# A nanobody against a DUF2285 domain

The target, a DUF2285 domain-containing protein from Sphingomonadaceae (possibly one domain of it): MPCTVFEVRRLAPEASVATRYDQQHFVTYARLLSAERAGADWREAASSILLCDVDRDPDGSRQCWESHLARAHWVVGA

The starting nanobody: QVQLVETGGGLVQPGGSLRLSCTASGFIFSKNLMTWYRQAPGKQRELVAVILTSTGLANYTDSVRGRFTISRDNTKNMVYLQMNSLKPEDTAVYYCNVVRNSSWGQGTQVTVSS

Backbone model:
Amino acid sequence: MPCTVFEVRRLAPEASVATRYDQQHFVTYARLLSAERAGADWREAASSILLCDVDRDPDGSRQCWESHLARAHWVVGA
Amino acid sequence: QVQLVETGGGLVQPGGSLRLSCTASGFIFSKNLMTWYRQAPGKQRELVAVILTSTGLANYTDSVRGRFTISRDNTKNMVYLQMNSLKPEDTAVYYCNVVRNSSWGQGTQVTVSS
């Protein structure tokens, strides 16, 4: 199913406070952090959680995954 | 080590309400993403709600949005799930957790049946 409730941007925010985008993606952030803890491959996380087309755009998908994972880590702190 | 204890489950009729509680320890509670999950028999555990404890901002999956409210009390290291307008499909064992933690508590059973 290609339909999602929230638009996932190529890059997550870099603001020094939690943003509306962050709040809208707290579920996504929780899933990314859980997948990382479980040792999931980034391609699987990008495709299943961020709904990236990794085969068509591997570089963009990698960038999307890296930025959102980094943001998820920032949201929960050090 | 992380410890999570869920309470407040029970049997309730459709349309009813329950309030679940989660007592948490073993990690920095006041700046974290706390979660509620549920698991119905024969199904995979699914995320229900998330709260950023530092701000109180929350989000929900579509199946519960508008009916469930997650909240926290940083002074007691507690997370709550207020469940209103309960439906039979909400029947499950409910678990709280903190992101990055791979261990689960025993959960609390919620049964919605007439």

The site comprised a helical stretch of the target from Q23 to R37 and the end of its chain, around V75 and V76. Nanobody residues L33 in CDR1 and V50, L52 and L57 in CDR2 surrounded target F26. CDR2 also made hydrogen bonds to target Q23 and Q24, while V99 and R100 in CDR3 lay against the target's own L33. Numbering is sequential along each chain and follows no antibody scheme.

All structures and binding effects described here, however plausible, were computed and never measured. Each variant was compared with the parent sequence, meaning the best design up to that point.

## The side chains around target F26

The predicted effect of the nanobody mutation L33V on affinity was strongly detrimental. Leucine had packed against target F26, V75 and V76, whereas valine gave no reliable model of the complex. Shorter and branched close to the backbone, valine probably could not reach across this hydrophobic patch.

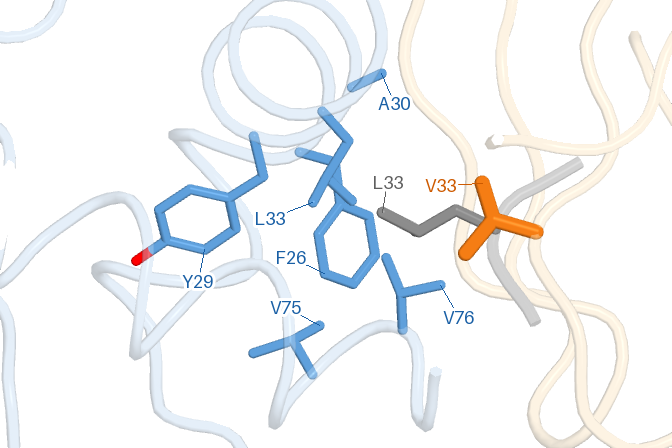
L33V near target F26, V75 and V76, with the old side chain in gray, the new one in orange and target residues in blue. In every panel, a dashed line is a polar contact in that particular model; some don't hold up in repeat predictions, and the text doesn't count them.

The L57Y variant was predicted to bind the target less well than the parent. Tyrosine lay against target Q23 and F26 just as leucine had, so the contacts did not explain the loss. The larger, flatter side chain may simply have fitted them less closely.

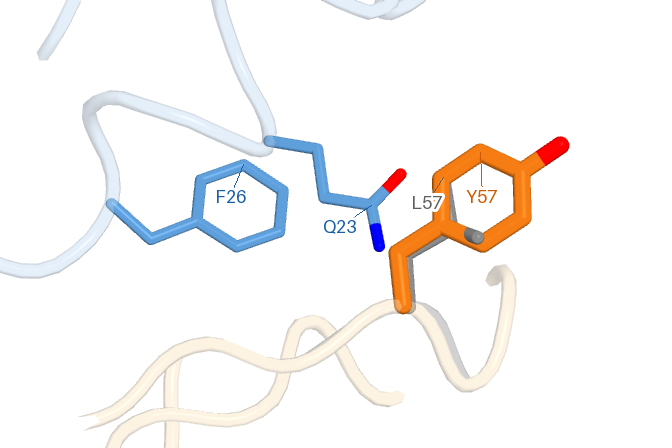
L57Y beside target Q23 and F26.

Carrying L33H, the nanobody was expected to bind far worse than the parent. Leucine's packing against target F26, V75 and V76 gave way to an uncertain placement of the whole binder. Histidine has more reach than valine, but its polar ring nitrogens are costly to bury without hydrogen-bond partners, a likely problem on this surface.

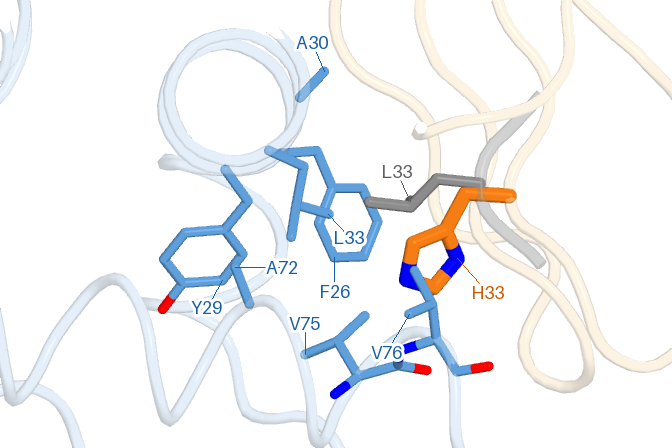
L33H laid onto the parent's pose, near target F26, A30, V75 and V76.

Modelling placed L33F above the parent. Phenylalanine kept the contacts with target F26, V75 and V76 and added Y29, A30 and L33. A large, wholly nonpolar side chain apparently filled more of the space between the two target segments. This variant became the parent sequence.

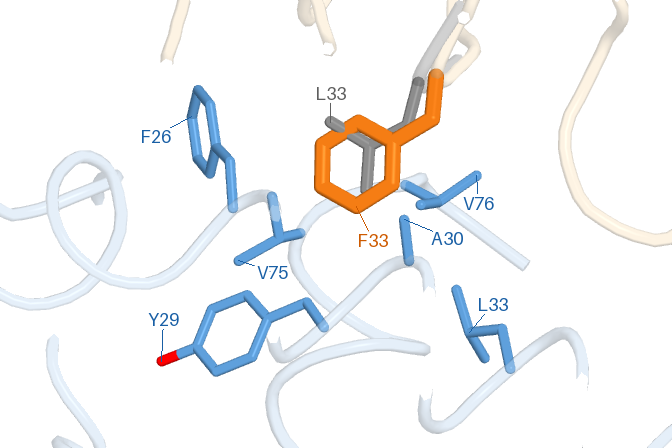
L33F among target F26, Y29, A30, L33, V75 and V76.

## CDR3 and the edges of the hydrophobic patch

Following V99R, the complex was predicted to be less stable. Valine had rested on target A30 and L33; arginine instead packed against V75 and hydrogen-bonded to the backbone of W74 and V75. The binder shifted, and its F33 lost target Y29, A30 and L33 while gaining Q23. Nanobody T35 and L47 came against target F26, but the new contacts evidently did not repay the lost packing.

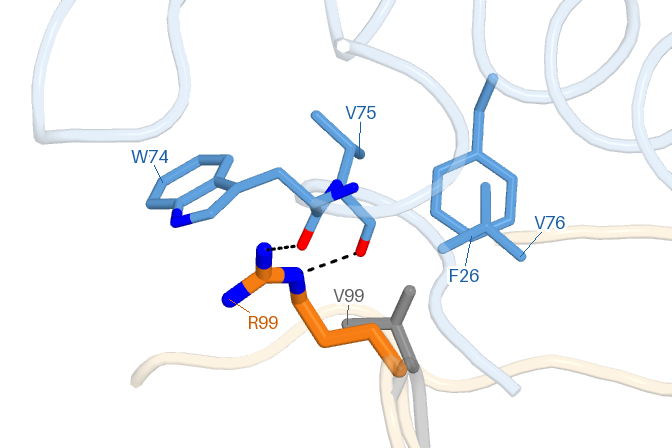
V99R near target F26, W74, V75 and V76, with the old binder laid onto the new pose.

When N59L was assessed against the parent, its predicted binding was judged far worse. This CDR2 asparagine had hydrogen-bonded to the backbone of target Q23 and Q24 and packed against Q24. With leucine, no dependable binding arrangement emerged. Leucine is similar in size but has no polar side-chain atoms, which suggested that the hydrogen bonds mattered.

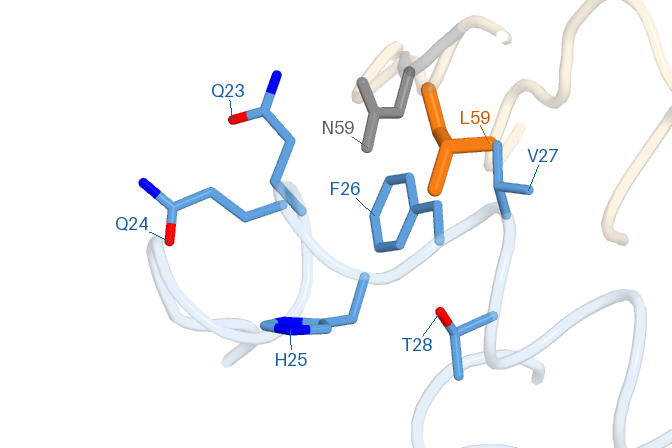
N59L laid onto the parent's pose, beside target Q23, Q24, F26 and V27.

The computed effect of K31P on affinity was beneficial. Both lysine and proline only grazed target V76 and G77, and nanobody V99 lost its contact with target A30, so the contacts offered no explanation. Proline restricts the backbone and may have steadied CDR1 in a suitable shape. K31P joined L33F in the parent sequence.

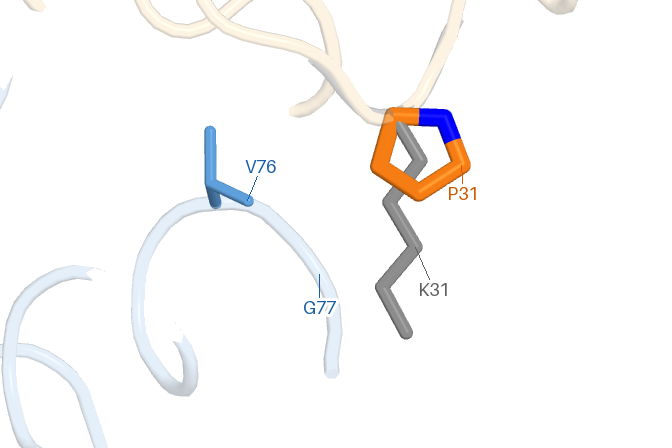
K31P beside target V76 and G77.

## CDR2 at target Q23 and Q24

The L57W/N59L variant was predicted to bind much more weakly than the parent. Leucine 57 had covered target Q23 and F26, and asparagine 59 had bonded to the adjacent target backbone; the double mutant could not be positioned with confidence. N59L alone had already been as damaging, so little could be concluded about tryptophan.

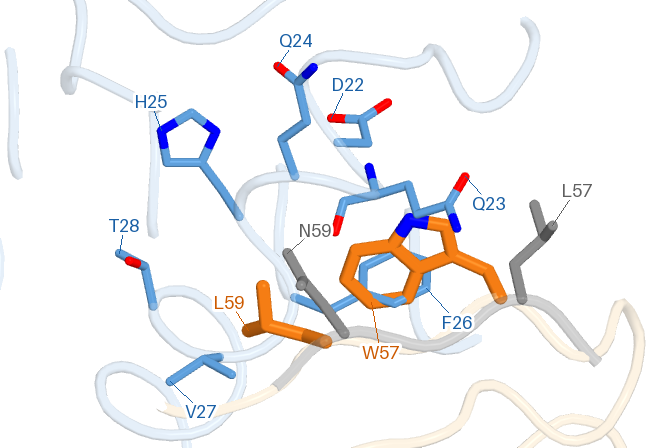
L57W/N59L laid onto the parent's pose, near target Q23, Q24, F26 and V27.

With L57I, the nanobody was expected to bind worse than the parent. Isoleucine still touched target Q23 and F26, but the backbone hydrogen bond from nanobody A58 to target Q23 disappeared, and nanobody N59 exchanged its packing on target Q24 for V27. Moving the branch point nearer the backbone seemed enough to disturb the neighbours. Together with L57Y, this pointed to a preference for leucine's particular shape.

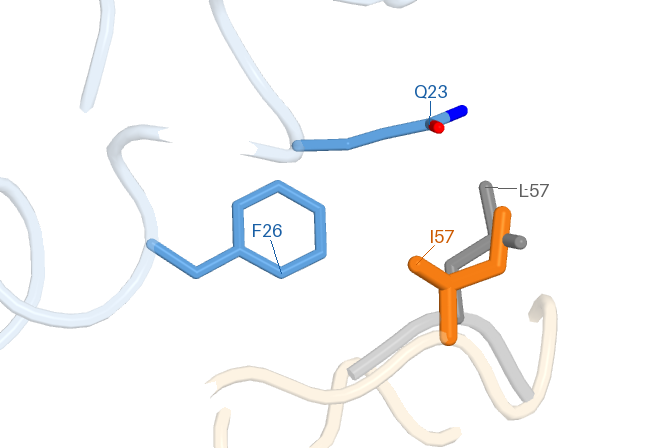
L57I beside target Q23 and F26.

The calculations put N59H far below the parent. Asparagine's bonds to the backbone of target Q23 and Q24 were replaced by no convincing bound arrangement. Histidine can form hydrogen bonds, so polarity alone appeared insufficient: the size and geometry of the small amide probably counted too.

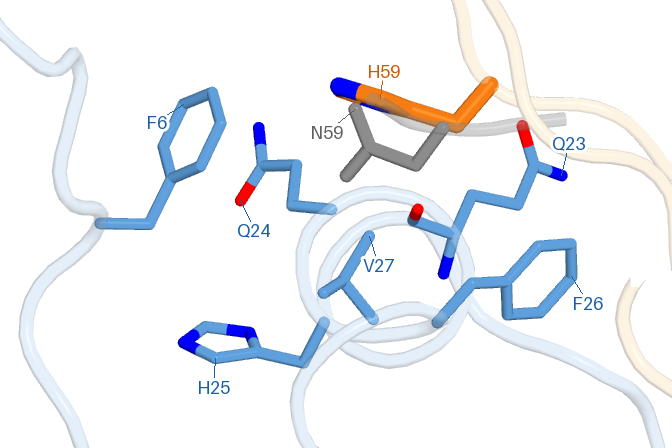
N59H near target Q23, Q24, F26 and V27.

## The centre and flanks of the site

After A58L/R100K, the modelled complex was much less stable. In the parent, nanobody A58 had bonded through its backbone to target Q23, while R100 packed on target L33 and R37 and hydrogen-bonded to H73. The variant had no trustworthy pose. Added bulk at 58 or the loss of arginine's broad hydrogen-bonding group could have been responsible, and the two could not be separated.

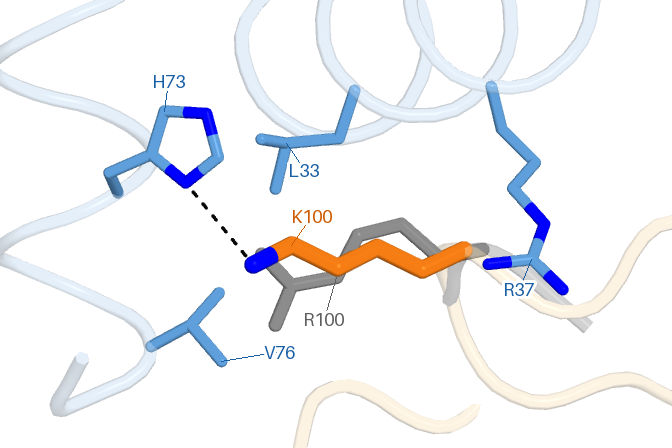
R100K near target L33, R37, H73 and V76.

Set against the parent, F33Y/L57R was judged far worse in predicted binding. Nanobody F33 had touched target F26, Y29, A30, L33, V75 and V76, and L57 had lain on Q23 and F26, but the variant's placement was unresolved. Each mutation brought a polar group to a largely nonpolar contact, a hydroxyl at 33 and a charge at 57. Either or both might have caused the loss.

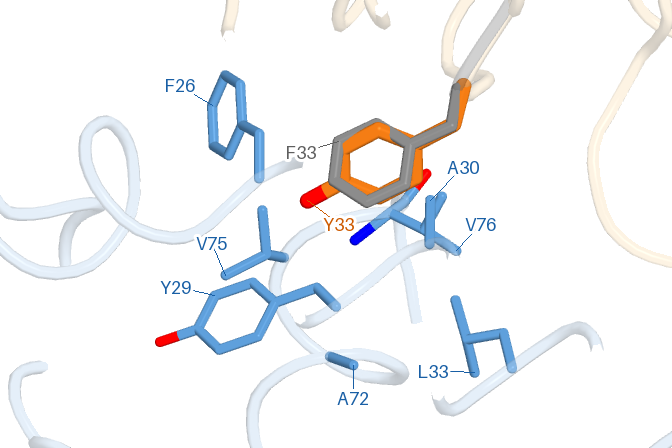
F33Y laid onto the parent's pose, among target F26, Y29, A30, L33, V75 and V76.

The predicted effect of N59L, now made in the parent containing P31, was strongly detrimental. Removing the amide that bonded to the backbone of target Q23 and Q24 again left no credible pose. The change in CDR1 had apparently not eased the requirement in CDR2.

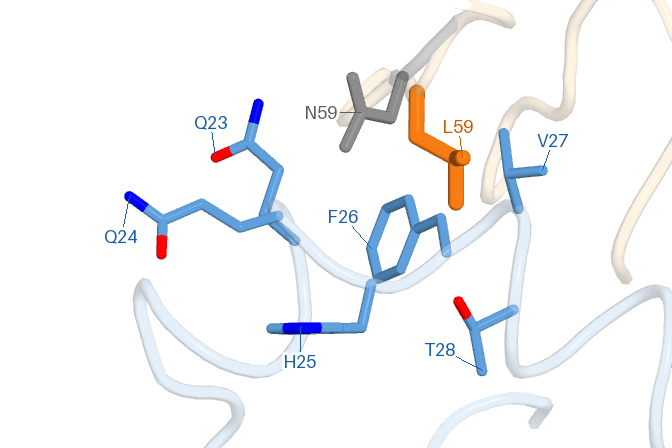
N59L laid onto the pose of the P31-containing parent, beside target Q23, Q24, F26 and V27.

The F33M/R100S variant was predicted to bind the target better than the parent. Methionine packed against target F26, A30 and V76, giving up phenylalanine's contacts with Y29, L33 and V75. Serine replaced arginine's packing and its bond to target H73 with a hydrogen bond to the backbone of target L33. Elsewhere, nanobody N32 gained a backbone-to-backbone hydrogen bond with target V76, V99 regained target A30, and N59 moved its packing from target Q24 to F26.

A flexible hydrophobic residue at 33 and a small one at 100 may have let the loops settle more closely, although neither mutation could be credited alone. Both were carried into the parent sequence.

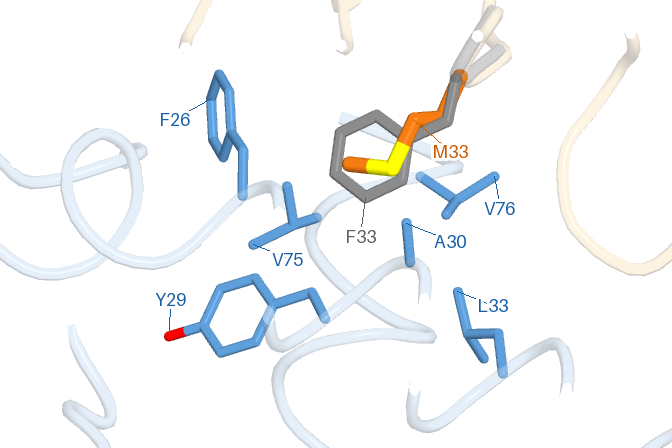
F33M among target F26, Y29, A30, L33, V75 and V76.

## The CDR2 face and the target's C-terminus

Bearing N59I, the nanobody was expected to bind far worse than the parent. Asparagine had bonded to the backbone of target Q23 and Q24 while touching F26, and isoleucine produced no well-defined complex. Like leucine, it could offer packing but no side-chain hydrogen bonds, which was the probable shortcoming.

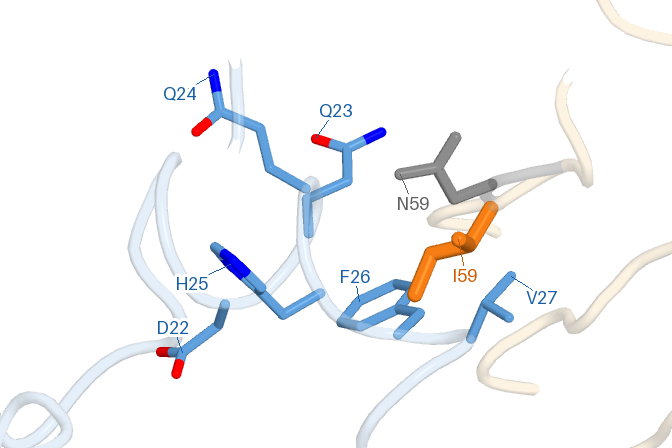
N59I laid onto the parent's pose, near target Q23, Q24, F26 and V27.

S54D ranked far below the parent in predicted binding. This CDR2 serine had hydrogen-bonded to the backbone of target A78, and with aspartate the binder could not be placed reliably. Aspartate normally cannot donate a hydrogen bond as serine does, and its negative charge may have been unwelcome near the end of the target chain.

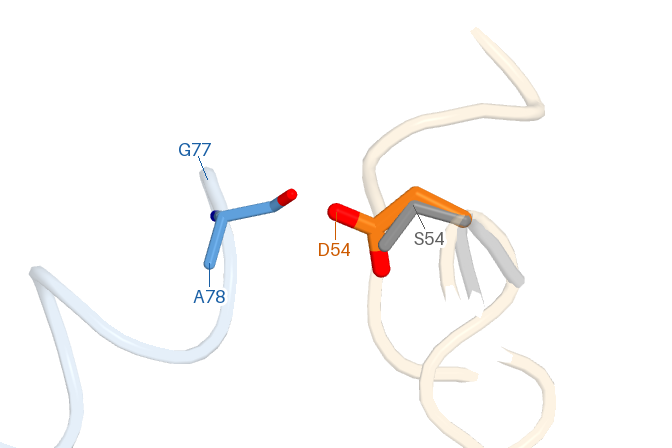
S54D laid onto the parent's pose, beside target G77 and A78.

Following V50M, the complex was computed to be far less stable. Valine had sat against target F26 and V27, whereas methionine yielded no clear binding mode. Both are hydrophobic, so the likely difficulty was steric: a longer side chain had little room in this already packed region.

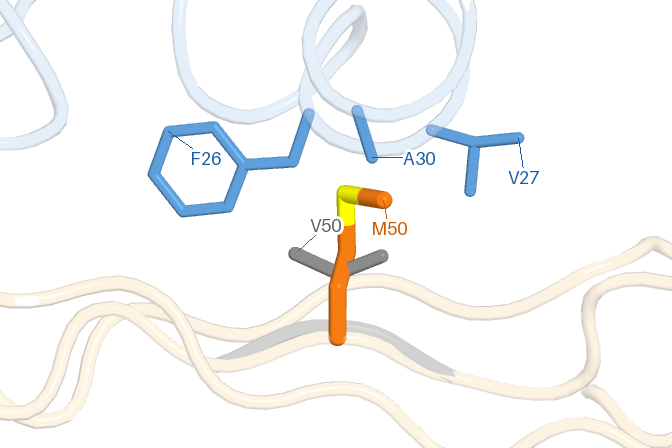
V50M laid onto the parent's pose, near target F26, V27 and A30.

On comparison with the parent, the predicted binding of N32Y was judged much worse. The backbone-to-backbone hydrogen bond with target V76 was lost, and tyrosine only brushed that residue. Nanobody N59, T61 and V99 also lost their packing on target F26, V27 and V76, respectively. Although the bond had involved only main-chain atoms, the bulky side chain apparently altered the fit that allowed it.

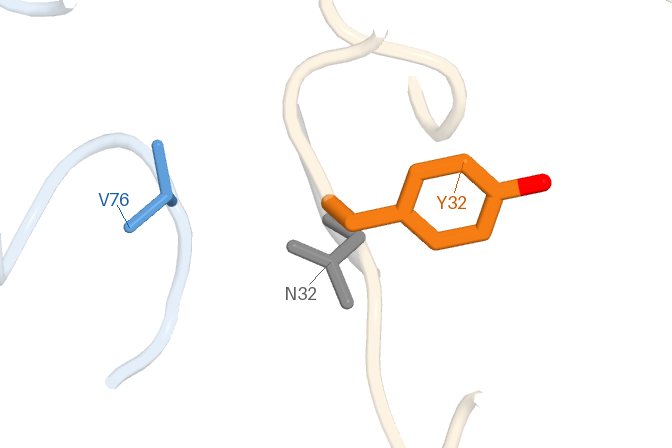
N32Y beside target V76.

## What the target asks of a binder

The best design carried K31P/L33M/R100S relative to the start. It was predicted to bind far better than the starting nanobody, and its interface was modelled with confidence.

Its sequence: QVQLVETGGGLVQPGGSLRLSCTASGFIFSPNMMTWYRQAPGKQRELVAVILTSTGLANYTDSVRGRFTISRDNTKNMVYLQMNSLKPEDTAVYYCNVVSNSSWGQGTQVTVSS

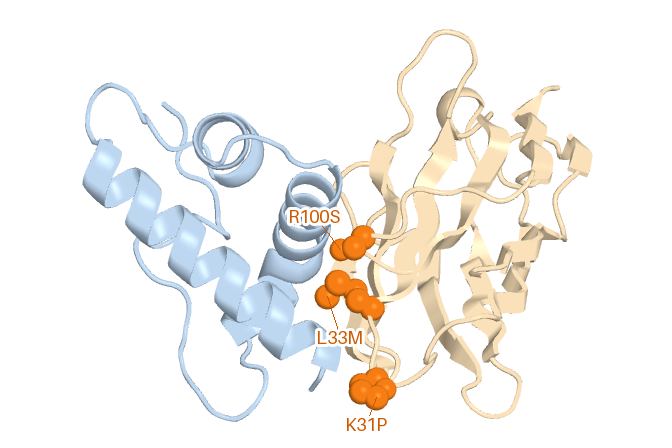
The whole final complex, with the target in pale blue, the nanobody in pale orange and the side chains that differ from the start as orange spheres.

The predictions favored a closely fitted hydrophobic surface around target F26, V27, A30 and V76. Nanobody position 33 called for a nonpolar side chain with reach, either phenylalanine or, in combination with S100, methionine; short valine and polar histidine fared badly. Around it, the models preferred valine to methionine at 50, leucine to tyrosine or isoleucine at 57, and valine to arginine at 99. Nanobody L47, L52 and T61 added packing but were never varied.

At the rim, the predictions favored small polar residues and hydrogen bonds to the target's backbone. Nanobody N59, bonded to target Q23 and Q24, tolerated none of the replacements tried. Nanobody S54 engaged target A78, S100 engaged target L33, and the main chain of N32 met target V76, with proline preferred to lysine next door at 31. The changes to avoid, on this computed evidence, were loss of the amide at 59, negative charge at 54, extra bulk at 32 or 50, and polar groups within the hydrophobic centre.